The target was a NUDIX hydrolase from Burkholderia, possibly a single domain of the full protein. Its site comprised strands and adjoining loops, with a small helical contribution, and the binder was a 115-residue nanobody. All structures and outcomes were computed rather than measured, so every binding effect is a prediction.

Target sequence: MKERATVLCRRGDRILLVARLNARWALPGGKPQCGESLRDAARRELLEETGLACGHARYLFRIAGTHKLHHVFLAEIDADATARPANEIAHCARIDRESLGSLHCSQPTPLIVELAFDWLRQPRLVPGVIGHDMFADIAA

Starting nanobody: QVQLQESGGGLVQAGGSLRLSCAASGSISSTYILTWYRQAPGKQREWVATMINGRITDYASSVEGRFTLSRDNAKNTVYLQMNSLKPEDTAVYYCNLQVGLRDYWGQGTQVTVSS

The predicted pose of the binder on its target:
Amino acid sequence: MKERATVLCRRGDRILLVARLNARWALPGGKPQCGESLRDAARRELLEETGLACGHARYLFRIAGTHKLHHVFLAEIDADATARPANEIAHCARIDRESLGSLHCSQPTPLIVELAFDWLRQPRLVPGVIGHDMFADIAA
Amino acid sequence: QVQLQESGGGLVQAGGSLRLSCAASGSISSTYILTWYRQAPGKQREWVATMINGRITDYASSVEGRFTLSRDNAKNTVYLQMNSLKPEDTAVYYCNLQVGLRDYWGQGTQVTVSS
């Protein structure tokens, strides 16, 4: 299963999503390059797709999708930074959580967002593992 | 099939206001996403604001508090009210409408803010 760095950028209940032209919305992200950590991939993909520089990317959890293992990072972004769709991305926008049901999202995206907010809201009884993996801090 | 017509751009002095319109023609019977982008000369296009099904979701930090989205259901039109304009707001403004997986773009309207 191919691994993906998947990036949650949030401002309250609003989440940064991206989409290619005529495509489903997804969280920013992509696979690591040769020799690249998942944390560095998260920061690089966010910058490449949206122009946003990440000050800190905190590992939350991993979850298996249909074709990819998603390693989910919380990205901290300067409050005054402006998203600029770039590379193959045609759209980026901050979307509130209750509007996710109205979007055509990639299949794991709504679940990943829900789990990320649950993870951030509650203390964990075990290190940030969802599914079959107990690794807490892969990119550090 | 949907056609978008943008209007309301122009030349305005700093501190002034403009209202941009994005009017959709054709049948829009499902959920939609309307996004305003802008592009200044020599810069990449940047996100300004997004509305889903007439419900405002968010604004870019650079325009928050100054720009307001609204819609007129009877006219199939979304407005971008731009107040307290700054020279940095000078750009071509584009509206984009997504219906299902289809994108529709306007041709853009020029906003020029003089100091």

Numbering runs sequentially along each chain, not by an antibody scheme. Each mutant was compared with the baseline, the best design up to that point.

The first mutant changed Gln98 to His and Asp103 to Glu, both in CDR3. Gln98 had hydrogen-bonded to target Trp25, while Asp103 had packed against target Leu21 and hydrogen-bonded to target Asn22 and His91. The pair was predicted to hurt binding severely. No reliable pose emerged, and the two effects could not be separated.

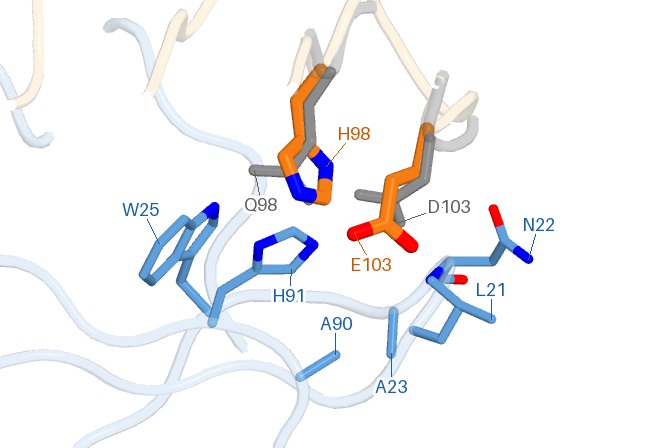
Gln98 to His and Asp103 to Glu, overlaid on the baseline pose near target Asn22, Trp25 and His91, with old side chains gray, new ones orange and target residues blue. Dashes in these pictures mark polar contacts in a single prediction; a bond that most other predictions lack is treated as absent in the text.

Next, binder Asp103, which linked target Asn22 and His91, was changed to Gln alone. The result was a far looser predicted binder than the baseline. Its placement was uncertain, suggesting that this hydrogen-bond network needed aspartate's short reach, its charge or both.

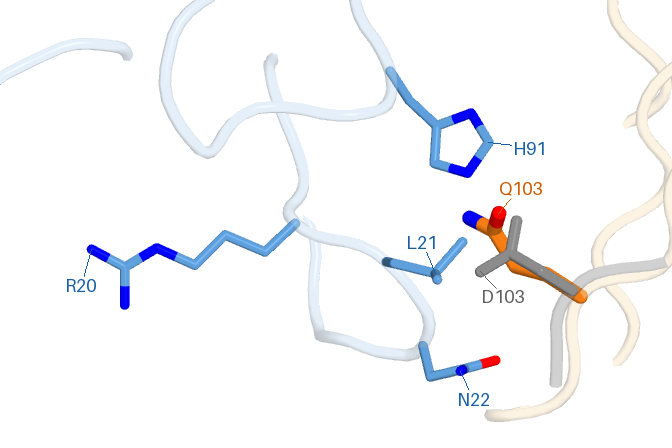
Asp103 to Gln, overlaid on the baseline pose near target Leu21, Asn22 and His91.

CDR3 Asn96, which rested against target His91, was changed to Tyr. The prediction was much worse. The model found no dependable pose, perhaps because a large ring could not fit where binder Tyr37, Asp103 and Trp105 already surrounded that histidine.

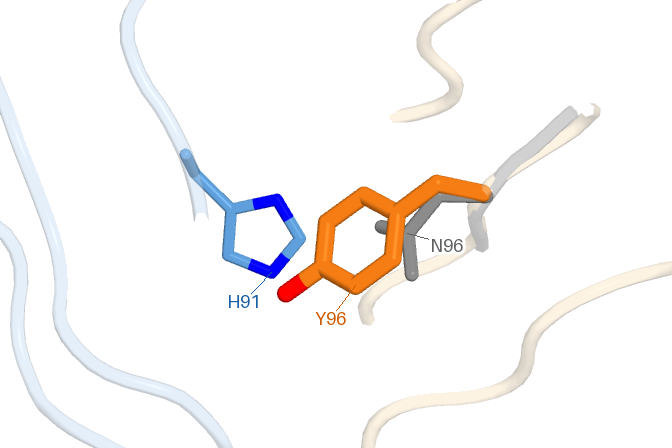
Asn96 to Tyr, overlaid on the baseline pose near target His91.

Another mutant combined Tyr59 to Arg in CDR2 with Leu101 to Tyr in CDR3. Tyr59 had only grazed target Arg11, and Leu101 had lain against target Arg24 and His104. Together they weakened predicted binding. Arg59 made a backbone hydrogen bond to target Arg94, and Tyr101 kept the packing while hydrogen-bonding to target Arg24. These contacts did not explain the decline.

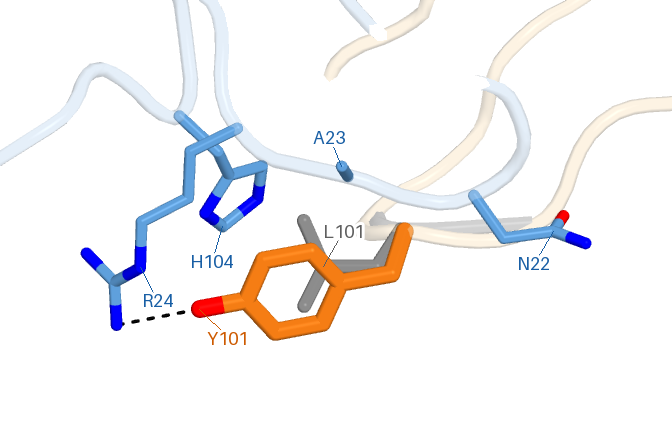
Leu101 to Tyr, near target Arg24 and His104.

In CDR1, Thr31 to Gln was paired with Ile33 to Val. Thr31 had brushed target Ser102, and Ile33 had packed against target Trp25 and Leu103. This mutant was predicted to bind more tightly and became the baseline. Gln31 made no persistent contact, and Val33 touched its two partners only lightly. The gain had no evident source in the contacts and could not be assigned to either mutation.

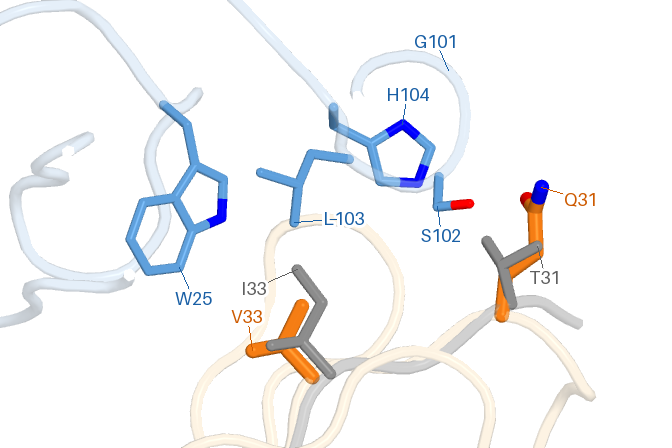
Thr31 to Gln and Ile33 to Val, near target Trp25, Ser102 and Leu103.

CDR2 Asp58, which formed salt bridges with target Arg14 and Arg94, was changed to Arg. The computed outcome was far worse. No credible pose remained, probably because a positive charge now faced two arginines.

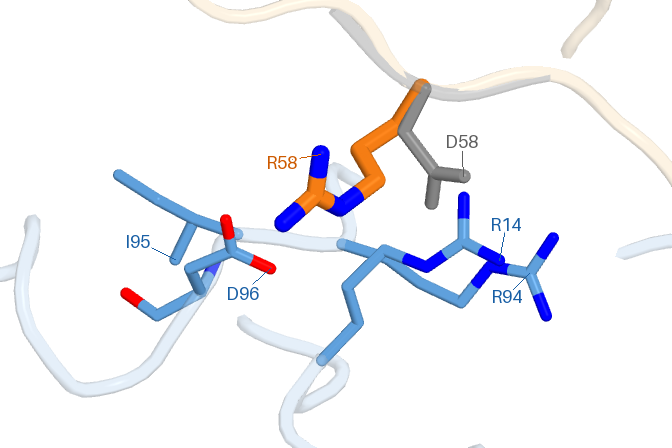
Asp58 to Arg, overlaid on the baseline pose near target Arg14 and Arg94.

Leu101 to Arg was then combined with Asp103 to Glu. The leucine had contacted target Arg24 and His104, and the aspartate target Leu21, Asn22 and His91. Predicted binding suffered greatly. The complex could not be modelled with confidence; repulsion from target Arg24 and an overlong acid at binder position 103 were both plausible causes.

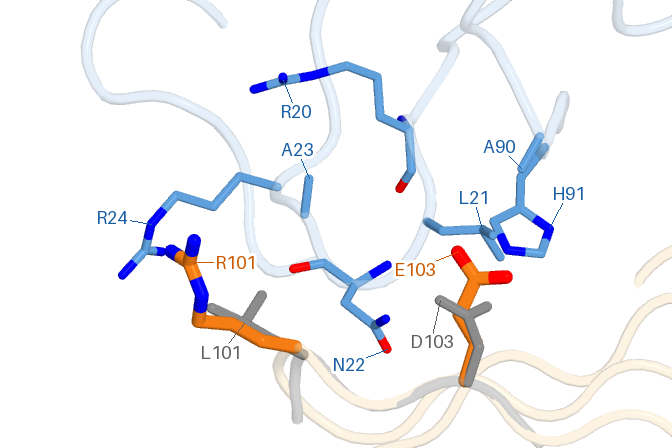
Leu101 to Arg and Asp103 to Glu, overlaid on the baseline pose near target Asn22, Arg24 and His91.

Binder Asn96, packed against target His91, was changed to Asp. This gave a much looser binder in the prediction. The new aspartate kept the packing and added a hydrogen bond to that histidine, so its contacts did not account for the loss. A partly buried charge near binder Asp103 may have been costly.

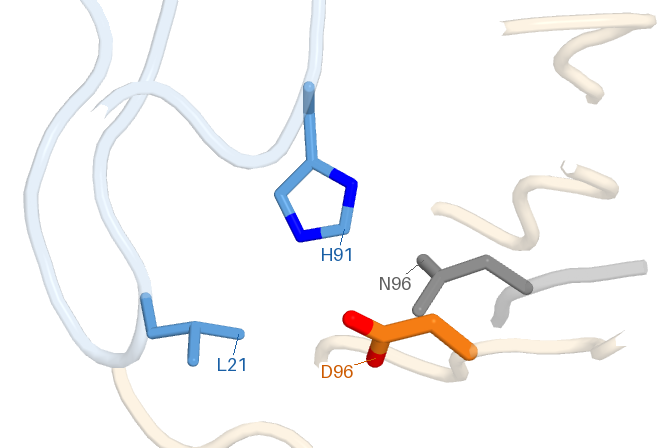
Asn96 to Asp, near target Leu21 and His91.

The same Asn96, beside target His91, was next changed to Thr. In a word, the prediction was better, and the mutation was carried forward. Thr96 still packed on the histidine, while binder Leu101 exchanged contact with target His104 for target Ala23. Taken with the Tyr and Asp mutants, this suggested a preference for a small, uncharged side chain.

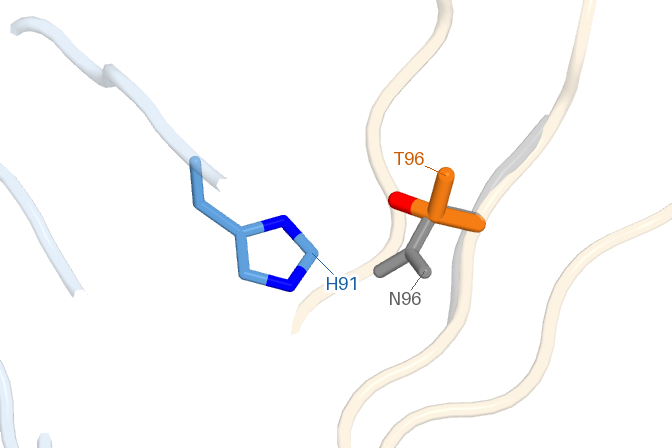
Asn96 to Thr, near target His91.

Binder Asp58, paired with target Arg14 and Arg94, was lengthened to Glu. The mutation hurt predicted binding. Glu58 kept only the Arg14 salt bridge, packed on target Arg94 and Ile95, and hydrogen-bonded to the backbone of target Asp96. Despite gains elsewhere, the longer side chain apparently did harm by bringing its charge close to that target aspartate.

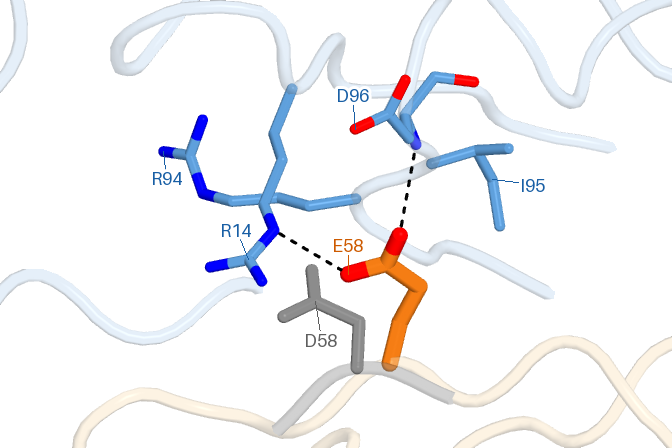
Asp58 to Glu, near target Arg14, Arg94, Ile95 and Asp96.

Binder Leu101, now lying against target Ala23 and Arg24, was changed to Glu. The mutant was expected to bind far more loosely than the baseline. Glu101 formed a salt bridge with target Arg24, but the Ala23 contact disappeared, as did the salt bridge from framework Glu46 to target Arg84. An exposed ion pair was probably a poor substitute for nonpolar packing.

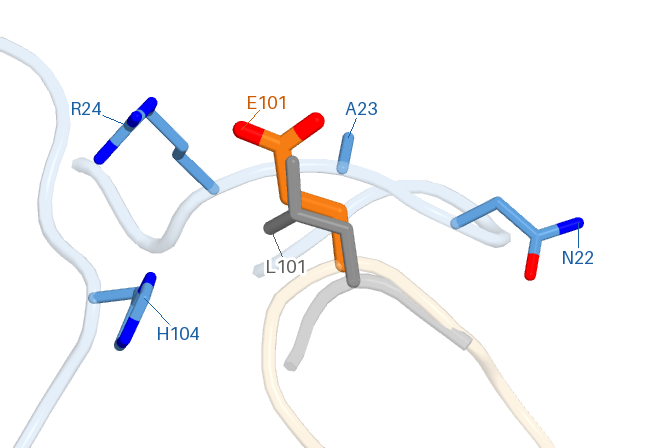
Leu101 to Glu, near target Ala23, Arg24 and His104.

Binder Asp103, still engaging target Leu21, Asn22 and His91, was changed to Val. The modelled result was much worse. No trustworthy pose was obtained. Valine is compact but cannot make side-chain hydrogen bonds, so together with the Gln mutant it implied that both length and polar chemistry mattered.

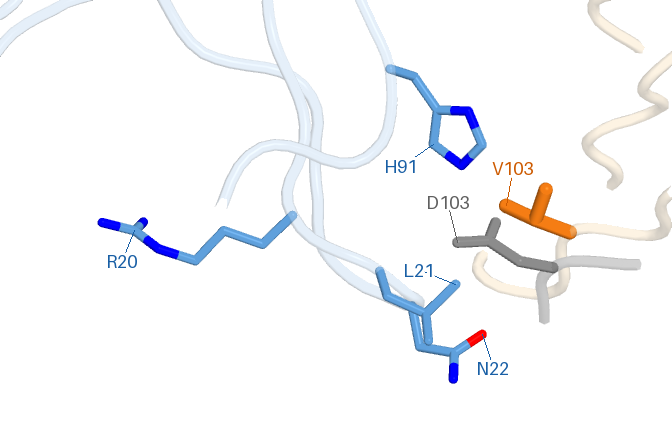
Asp103 to Val, near target Leu21, Asn22 and His91.

CDR2 Ile52, which packed against target Ile95 and Leu103, was shortened to Val. This helped predicted binding, and the mutant became the baseline. Val52 contacted target Ser99 and Leu103. Binder Trp47 regained packing on target Cys92 and Ala93, and binder Thr57 regained a hydrogen bond to the backbone of target Arg94. The smaller side chain may have let the nanobody settle closer to this strand.

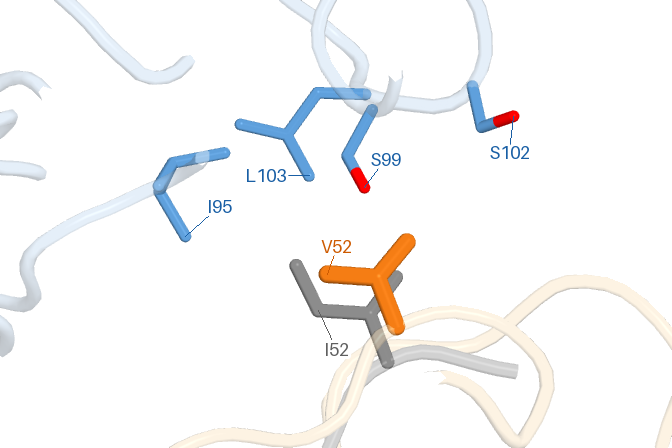
Ile52 to Val, near target Ile95, Ser99 and Leu103.

CDR3 Gly100, in marginal contact with target His104, was changed to Val. The result was a looser predicted binder than the baseline. Val100 hardly reached the histidine either, and although binder Val52 gained contact with target Ile95, binder Thr96 lost its packing on target His91. The loop may have depended on glycine's backbone freedom.

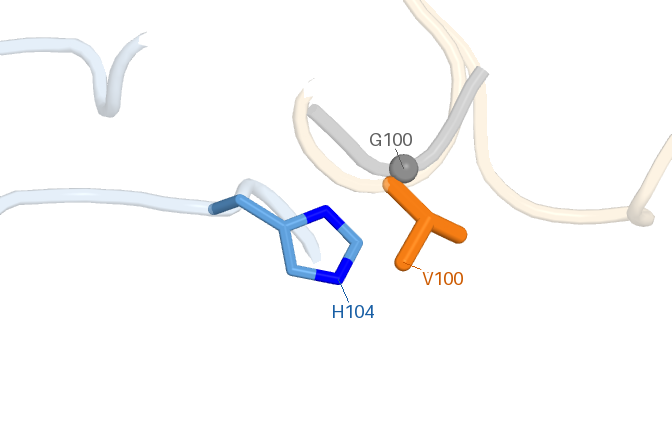
Gly100 to Val, near target His104.

CDR2 Thr50, which sat against target Ala93, was changed to Asn. The predicted effect was essentially neutral, and the baseline was retained. Asn50 kept that contact and hydrogen-bonded to the backbone of target Arg94, with added packing from CDR1 and binder Ile56. These gains were seemingly offset as binder Tyr37 lost its hydrogen bond to target His91 and binder Trp47 its packing on target Cys92 and Ala93.

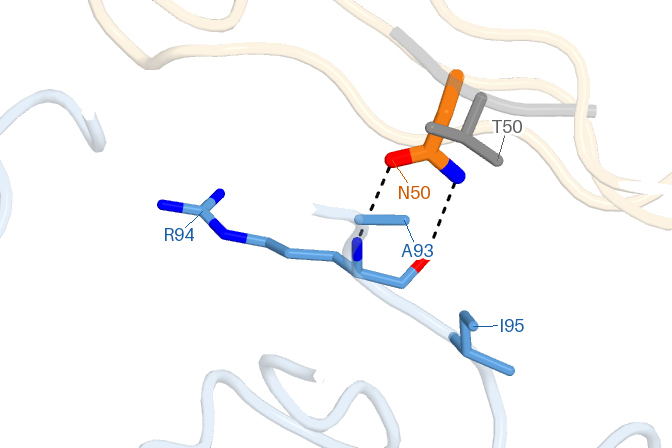
Thr50 to Asn, near target Ala93, Arg94 and Ile95.

Binder Thr50, against target Ala93, was also changed to Ile. This reduced predicted binding. Ile50 packed on target Ala93 and Ile95, and binder Ser61 gained a hydrogen bond to target Arg11. However, binder Thr57 lost contact with target Ile95, and binder Asp58 lost a salt bridge to target Arg11. The larger nonpolar group may have displaced its CDR2 neighbours.

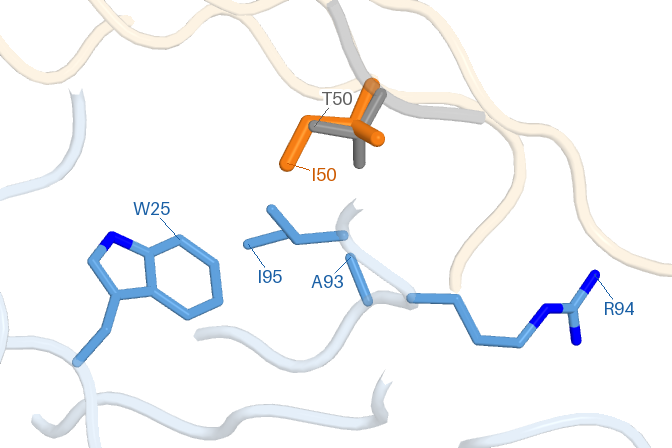
Thr50 to Ile, near target Trp25, Ala93 and Ile95.

The best design overall carried Thr31 to Gln, Ile33 to Val, Ile52 to Val and Asn96 to Thr. It was predicted to bind far better than the starting nanobody, with a confidently modelled interface.

Final nanobody: QVQLQESGGGLVQAGGSLRLSCAASGSISSQYVLTWYRQAPGKQREWVATMVNGRITDYASSVEGRFTLSRDNAKNTVYLQMNSLKPEDTAVYYCTLQVGLRDYWGQGTQVTVSS

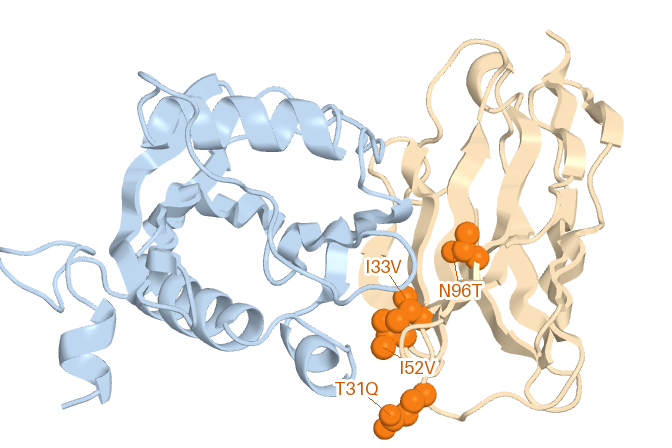
The final complex, with the target pale blue, the binder pale orange and side chains that differ from the start as orange spheres.

For this target, the predictions favored two short acidic anchors on the binder: Asp103 at target Asn22 and His91, and Asp58 among target Arg11, Arg14 and Arg94. Framework Tyr37, Glu46, Trp47 and Trp105, which were never varied, supplied much of the remaining interface, along with CDR3 Gln98 against target Trp25. Around these, the models preferred compact, uncharged binder residues: Thr96 against target His91, Val52 against target Leu103, Thr or Asn at position 50, and Val33, tested only alongside Gln31. They also favored keeping nonpolar Leu101 against target Ala23 and Arg24, with Gly100 beside it. They disfavored lengthening either anchor or altering its charge, adding bulk or negative charge at position 96, enlarging position 50 to Ile, and trading the packing of Leu101 for a salt bridge.